Scientist: The target is a Tir chaperone family protein from Pandoraea terrae, possibly just one domain of it: MESTMHDLTSFHWVVNDLLRHVGFPTQTFAPDQEVVSLEVEDHFLLHFGSIDPTAWFMLAEMVNPVENLNAIDALRHNHMRAERWHPIIAINAEDKLFCWLKLSVQEHDLASLAEAFGALIATTEHMLDLSRAHPFPTPLSPT

The starting binder is a nanobody, numbered sequentially rather than by an antibody scheme: EVQLVESGGGVVQPGGSLRLSCVASRILTDDTVMAWYRQTPGNQRDWLATIVSDRLKNYADSVKGRFTVSRDNAKNTVYLQMNSLRPEDTALYYCRDLNTLYWGQGTLVTVSS

Structure prediction before any mutation:
């Protein structure tokens, strides 16, 4: 049986090149580490993760579960747009808001990655503003 | 091609303040990531601050608490407010557009009594 090698070296380098470029501390990776996570000042967590040899993601996630969100406004953000980078707002199984981009391994020039990162943060801040603009009493809750 | 023009450098006494400006020739948007660097003679350019958004700013340890980066996208301008200046802050200061990798030409700051 042939084993499939999952080489994460290029992913680790690209993440550290981006982090250094945008002013975050670079990270030391275990060779098999598929996800890098950074806390941004009590606002959100940043995650960078390998999906497969051809694709990876950037993701920003709120620290705490959402208690108050107008889901219609979040869905309005996600409609189809012509912009090159269009991070998607979503909610995970733990009721945390997040936004994310899927990237191709082939898109690894630093200028393009910085643009994608800027778009992710801009969308994350829009996501946070949606939470503030529609405060209680309309919590996101299953019945 | 993007042009970046820094201004606001000058001579100031220790403990003083200066505000640097960097005017970009392109429209700056919420997606734009900008940074400030400085260079002393014989050395590489040192990173000082990055502004990803009004809420996400990163600073080098040497300037945390003294320098503040900000921007005004309506004016295509990024600022570096420098307070509590020290003689070791004497340098040529550059802005950089991280989405295009272009540098400004720099503005000189001299801190001496």
């Amino acid at each position: 049986m042939e084993s499939t090698m999952h080489d994460l070296t290029s992913f680790h380098w690209v993440v550290n090149d981006l982090l250094r470029h945008v002013g975050f501390p670079t990270q030391t990776f275990a060779p098999d580490q598929e996800v890098v996570s950074l806390e941004v000042e009590d606002h959100f967590l940043l995650h960078f993760g390998s999906i497969d040899p051809t694709a990876w993601f950037m993701l920003a996630e709120m620290v705490n579960p959402v208690e108050n969100l107008n889901a219609i406004d979040a869905l309005r953000h996600n409609h189809m747009r012509a912009e090159r980078w269009h991070p998607i707002i979503a909610i995970n199984a733990e009721d945390k808001l997040f936004c994310w981009l899927k990237l191709s391994v082939q898109e690894h020039d630093l200028a393009s990655l910085a643009e994608a990162f800027g778009a992710l943060i801009a969308t994350t801040e829009h996501m946070l503003d949606l939470s503030r603009a529609h405060p209680f009493p309309t919590p996101l809750s299953p019945t | 091609e993007v042009q970046l023009v820094e201004s606001g450098g000058g001579v100031v006494q220790p403990g003083g303040s200066l505000r640097l400006s960097c005017v970009a020739s392109r429209i700056l948007t919420d997606d734009t990531v900008m940074a400030w660097y400085r260079q002393t003679p014989g050395n590489q350019r040192d990173w000082l601050a990055t502004i990803v958004s009004d809420r996400l700013k990163n600073y080098a340890d040497s300037v945390k608490g003294r320098f503040t980066v900000s921007r005004d996208n309506a004016k295509n301008t990024v600022y570096l407010q420098m307070n509590s200046l020290r003689p070791e802050d004497t340098a040529l200061y550059y802005c950089r557009d991280l989405n295009t990798l272009y540098w400004g030409q720099g503005t000189l700051v001299t801190v001496s009594s």

How does it sit?

Colleague: All structures and binding changes here are computed predictions, and none is confirmed by measurement. The binder's CDR2 lies against a hydrophobic patch formed by target Val22, Phe24, Val40, Phe117 and Ile121, and its Ser53 hydrogen bonds to target Glu125. In CDR1, Asp31 touches target Ala119. The CDR3 residues Leu98, Asn99 and Leu101 meet target His21, Glu115 and Ala111, respectively.

Scientist: What does N99Y do in CDR3?

Colleague: Predicted binding is greatly reduced. Binder Asn99 rests against Glu115 on a target helix, but with tyrosine there is no reliable pose. A rigid aromatic ring may be too bulky so close to the helix. The starting design remains the current lead.

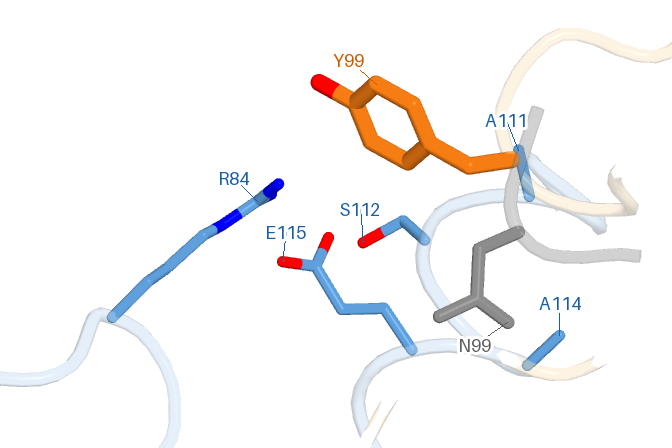
N99Y beside target Ala111, Ala114 and Glu115, with the old side chain gray, the new one orange and target residues blue. The close-ups each come from a single predicted structure, whose polar contacts are dashed; the text goes by what most predictions agree on, which may be fewer bonds.

Scientist: How about D31S together with N99W?

Colleague: That also sharply reduces predicted binding. The original residues touch target Ala119 and Glu115, while this candidate cannot be placed with confidence. Tryptophan could share tyrosine's bulk problem, though the serine's effect cannot be separated from it.

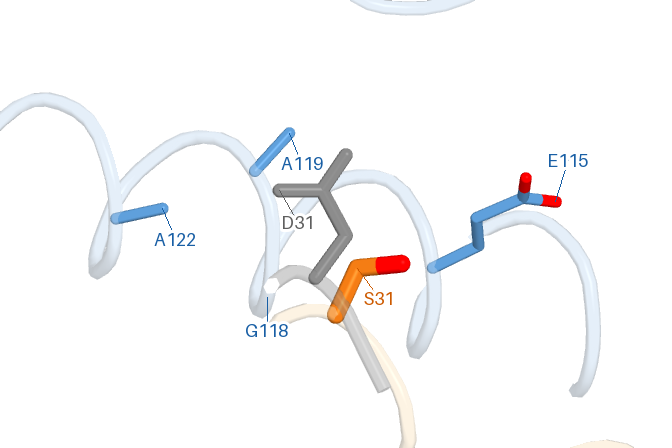
D31S near target Glu115, Gly118, Ala119 and Ala122.

Scientist: And T50N, in CDR2?

Colleague: Predicted binding is much reduced. Binder Thr50 sits against target Val22, and the asparagine version has no dependable pose. Threonine offers a methyl group to that nonpolar neighbor, so a more polar amide plausibly fits less well.

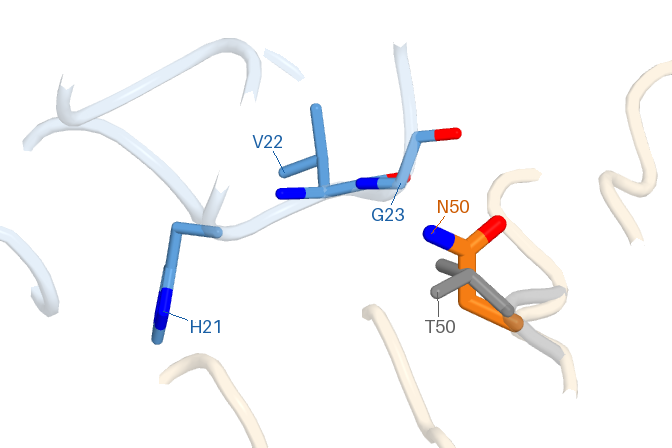
T50N, laid onto the earlier design's pose, with target His21, Val22 and Gly23.

Scientist: What happens with L56S?

Colleague: There is a large reduction in predicted binding. Binder Leu56 nestles among target Phe24, Val40, Phe117 and Ile121, whereas serine leaves the complex uncertain. A short, polar side chain probably cannot fill that hydrophobic pocket.

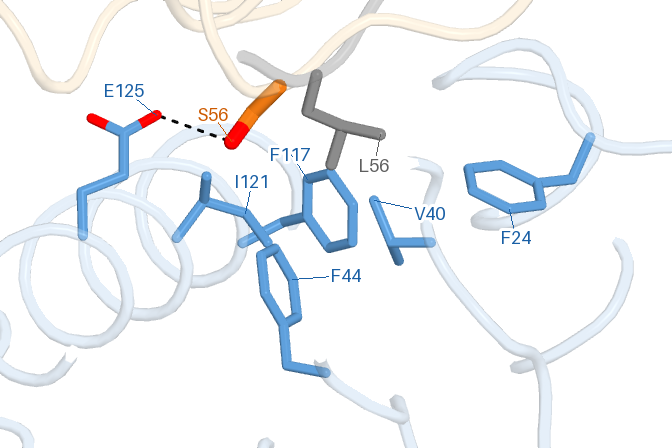
L56S among target Phe24, Val40, Phe117 and Ile121.

Scientist: Suppose L56F is paired with L98I?

Colleague: Predicted binding is heavily reduced, and no trustworthy pose emerges. Phenylalanine keeps binder position 56 hydrophobic but may overfill the pocket. Binder Leu98 touches target His21 and hydrogen bonds to it through its own backbone, which isoleucine's branch near the backbone might disturb. Either substitution could be responsible.

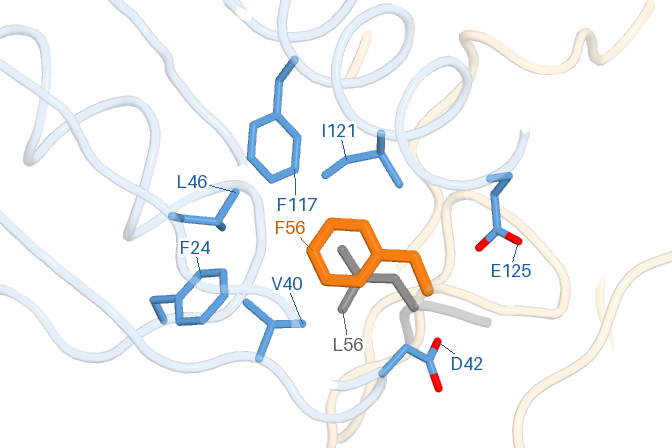
L56F with target Phe24, Val40, Phe117 and Ile121.

Scientist: What about D31A alone?

Colleague: Predicted binding is improved, and this becomes the current lead. Binder Ala31 keeps the aspartate's contact with target Ala119, although elsewhere binder Asn58 loses touch with target Phe24. The contacts therefore don't explain the gain. Possibly a methyl group suits this nonpolar stretch of helix better than a carboxylate, which is costly to strip of water.

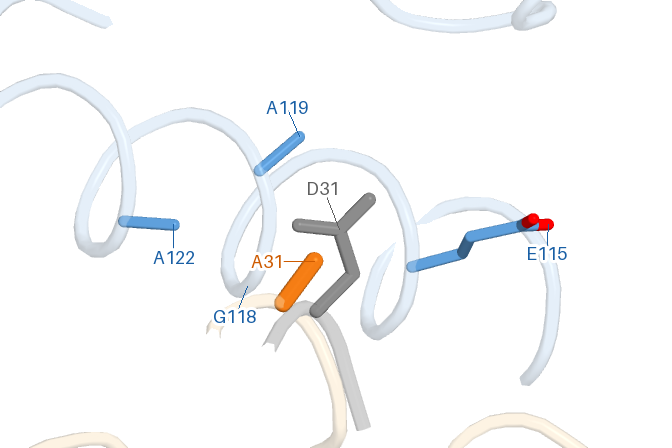
D31A beside target Glu115, Gly118, Ala119 and Ala122.

Scientist: With Ala31 in place, what does L98G do?

Colleague: It leaves predicted binding essentially unchanged. Glycine gives up the leucine's packing against target His21 but retains the backbone hydrogen bond, and binder Ala31 gains a contact with target Gly118. This suggests that the leucine side chain is dispensable as long as the backbone stays in position. The current lead keeps Leu98.

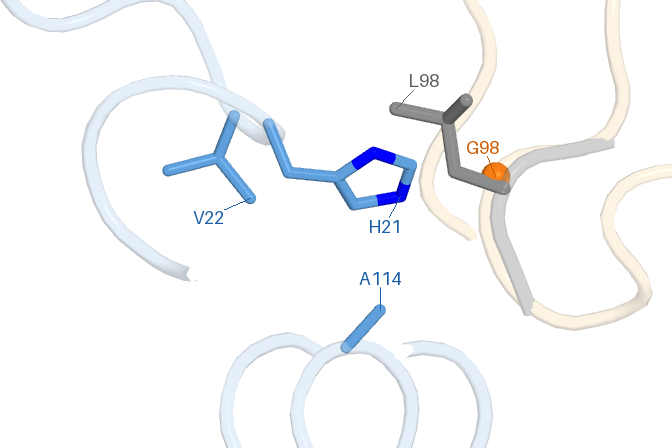
L98G near target His21, Val22 and Ala114.

Scientist: How does A31P with S53T fare?

Colleague: Predicted binding is strongly reduced. In the current lead, Ala31 touches target Ala119, and Ser53 lies against target Glu125 and hydrogen bonds to it. The candidate has no convincing pose. Proline could distort CDR1, or threonine's extra methyl could misalign the hydroxyl, but neither is tested alone.

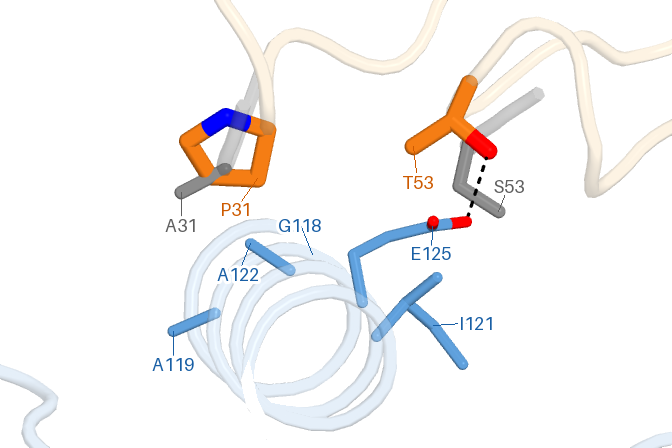
A31P and S53T along target Gly118, Ala119, Ala122 and Glu125.

Scientist: What of V33R, in CDR1?

Colleague: The reduction in predicted binding is large. Binder Val33 only grazes target Val22, Ala114 and Gly118, and with arginine the arrangement becomes uncertain. Those neighbors are uncharged, so a long, positive side chain may be both crowded and poorly compensated.

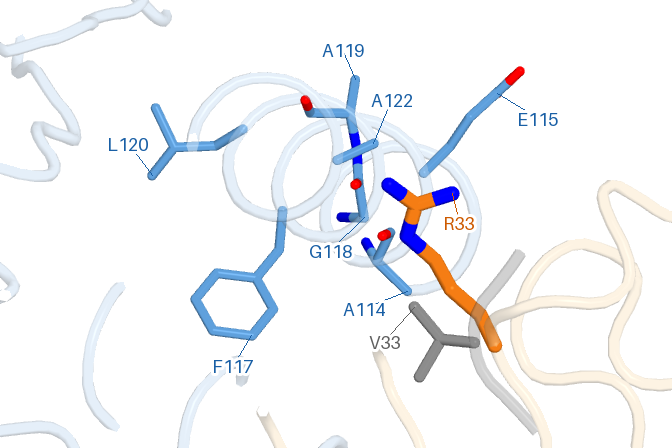
V33R, laid onto the earlier design's pose, near target Ala114, Glu115, Phe117 and Gly118.

Scientist: And S53I combined with L98I?

Colleague: Predicted binding is again far reduced, with no reliable placement. Isoleucine at binder position 53 lacks the hydroxyl that bonds to target Glu125, which is a plausible cause. However, L98I alters the residue facing target His21 and appears in another unfavorable pair, so it could contribute too.

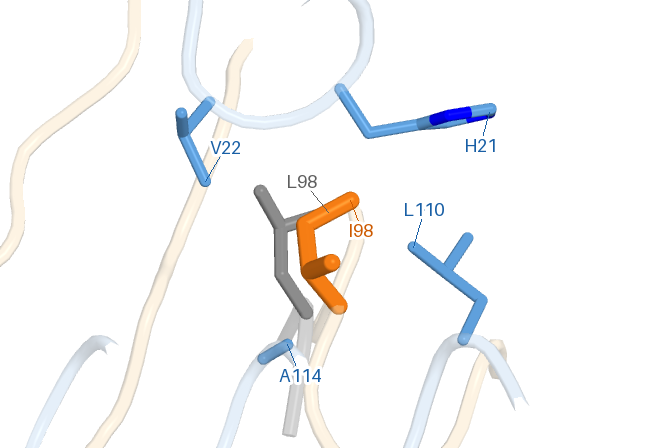
L98I with target His21, Val22, Leu110 and Ala114.

Scientist: What does V33K give?

Colleague: Greatly reduced predicted binding. The valine's light contacts give way to an unresolved pose. Lysine is slimmer than arginine, but it likewise brings length and charge to a spot that appears snug and nonpolar.

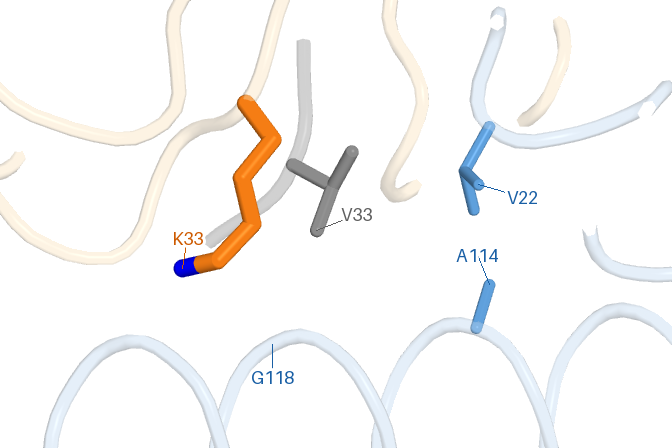
V33K facing target Val22, Ala114 and Gly118.

Scientist: What if S53E comes with N99T?

Colleague: Predicted binding is severely reduced, and the binder cannot be confidently positioned. Glutamate replaces the hydrogen bond donor beside target Glu125 with a like charge, so repulsion is likely. Threonine also reshapes the residue that touches target Glu115, and their shares of the loss are unknown.

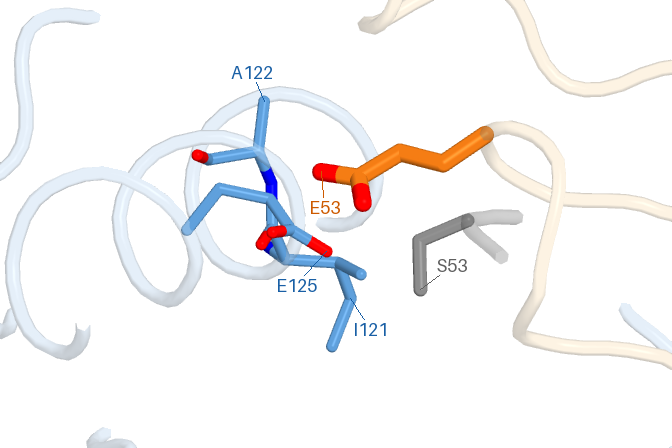
S53E beside target Ile121, Ala122 and Glu125.

Scientist: How about L56V plus L98F?

Colleague: This pair reduces predicted binding by a wide margin and yields no dependable pose. Valine may be too short to reach all of Leu56's partners in the target pocket, while phenylalanine may crowd target His21. The pairing prevents blaming either one.

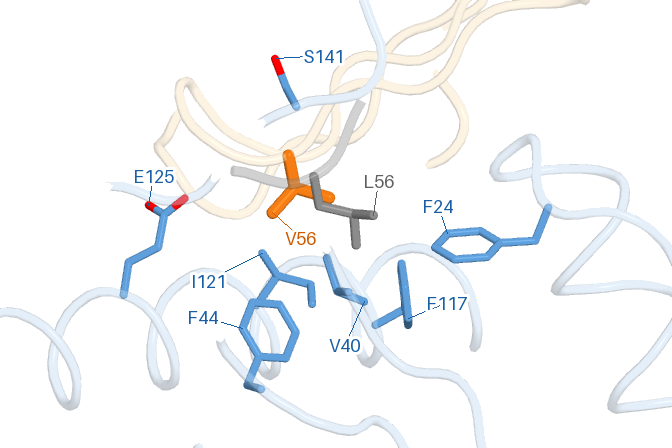
L56V among target Phe24, Val40, Phe117 and Ile121.

Scientist: And V33Y?

Colleague: Predicted binding is markedly reduced, again without a credible pose to replace the valine's glancing contacts. Tyrosine is uncharged, so charge alone cannot account for the losses at binder position 33. Limited room against the target helix would fit arginine, lysine and tyrosine alike.

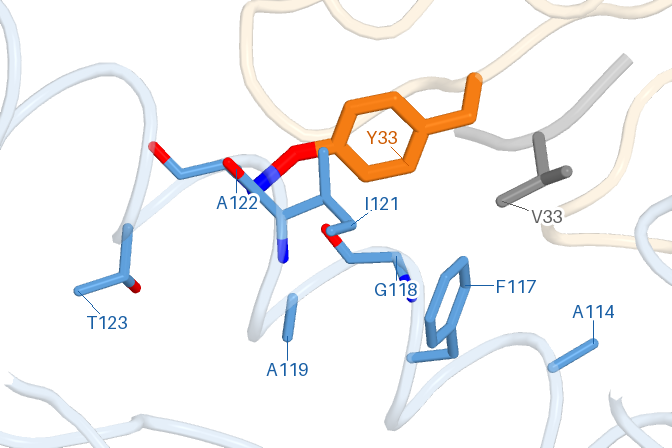
V33Y near target Ala114, Phe117, Gly118 and Ile121.

Scientist: What does N99Q do?

Colleague: It improves predicted binding. Where asparagine touches only target Glu115, glutamine keeps that contact, rests against target Ala114 and hydrogen bonds to its backbone. One extra methylene seems to bring the amide within reach, without an aromatic ring's rigid bulk. The current lead now carries D31A and N99Q.

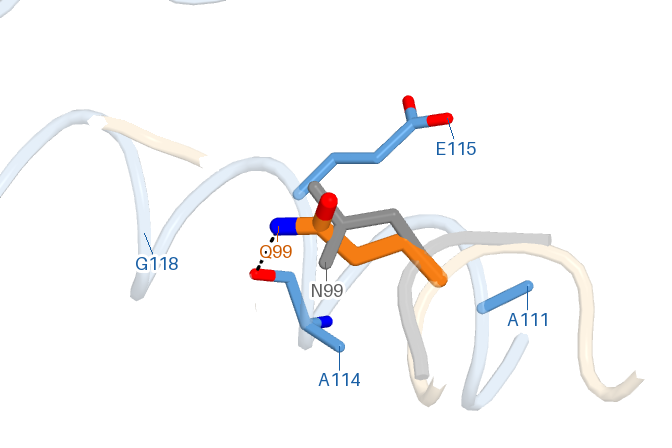
N99Q with target Ala111, Ala114, Glu115 and Gly118.

Scientist: What about V33I together with N58L?

Colleague: Predicted binding is improved, making this the current lead. Binder Ile33 sits against target Phe117 and Gly118, where valine made only light contact with the helix. Binder Asn58 touches target Gly23 and hydrogen bonds to the backbone of target Val22. Leucine gives up that bond but covers target Val22, Gly23 and Phe24, and binder Thr50 now bonds to the Val22 backbone instead. Better hydrophobic packing with a replacement hydrogen bond is a reasonable explanation, though neither substitution can be credited alone.

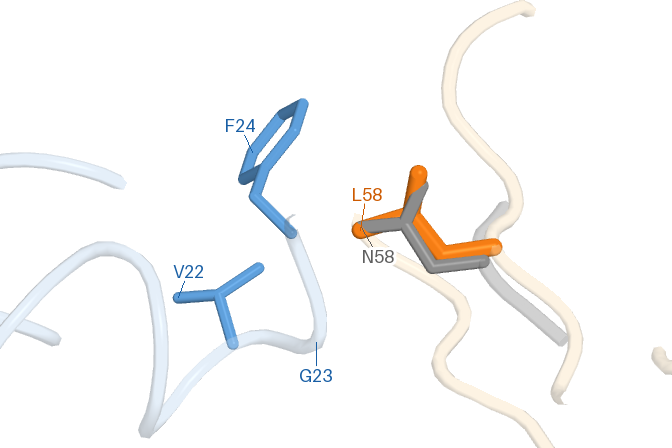
N58L against target Val22, Gly23 and Phe24.

Scientist: Which design is best overall?

Colleague: The one carrying D31A, V33I, N58L and N99Q. Its predicted binding is greatly improved over the start, and its interface is confidently modelled. Its sequence is: EVQLVESGGGVVQPGGSLRLSCVASRILTDATIMAWYRQTPGNQRDWLATIVSDRLKLYADSVKGRFTVSRDNAKNTVYLQMNSLRPEDTALYYCRDLQTLYWGQGTLVTVSS

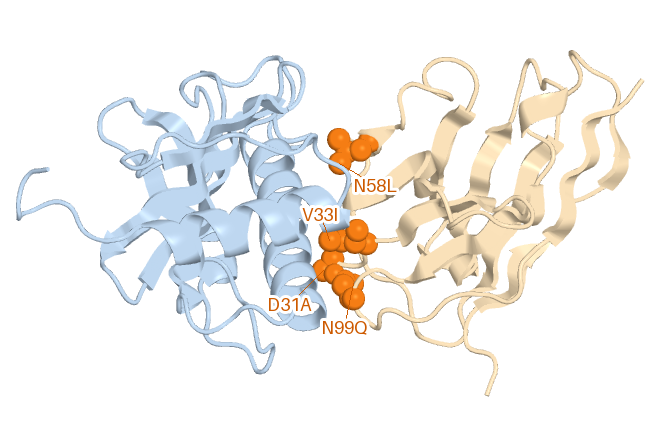
The whole final complex, with the target pale blue, the binder pale orange and side chains that differ from the start as orange spheres.

Scientist: So what does this target want from a binder?

Colleague: The predictions favor medium-sized aliphatic side chains over its hydrophobic patch. Binder Leu56 fills the pocket of target Phe24, Val40, Phe117 and Ile121, supported by binder Val52 and Ile33. Binder Leu58 covers target Val22 through Phe24, while binder Trp47 and Leu101 touch target Gly23 and Ala111. At binder position 31, alanine is preferred to aspartate.

Around that core, they favor well-placed polar groups. Binder Thr50 and Gln99 bond to the target backbone at Val22 and Ala114, and the backbone of binder residue 98 bonds to target His21. Target Glu125 takes a hydrogen bond from binder Ser53 and, in the final design, a salt bridge from binder Arg55, although that arginine also lies near the like-charged target Arg132.

The predictions argue against long or aromatic side chains at binder position 33, asparagine at 50, serine at 56 and tyrosine at 99. Replacing Ser53, or putting other hydrophobic residues at 56 or 98, also looks risky, but that evidence comes only from paired substitutions.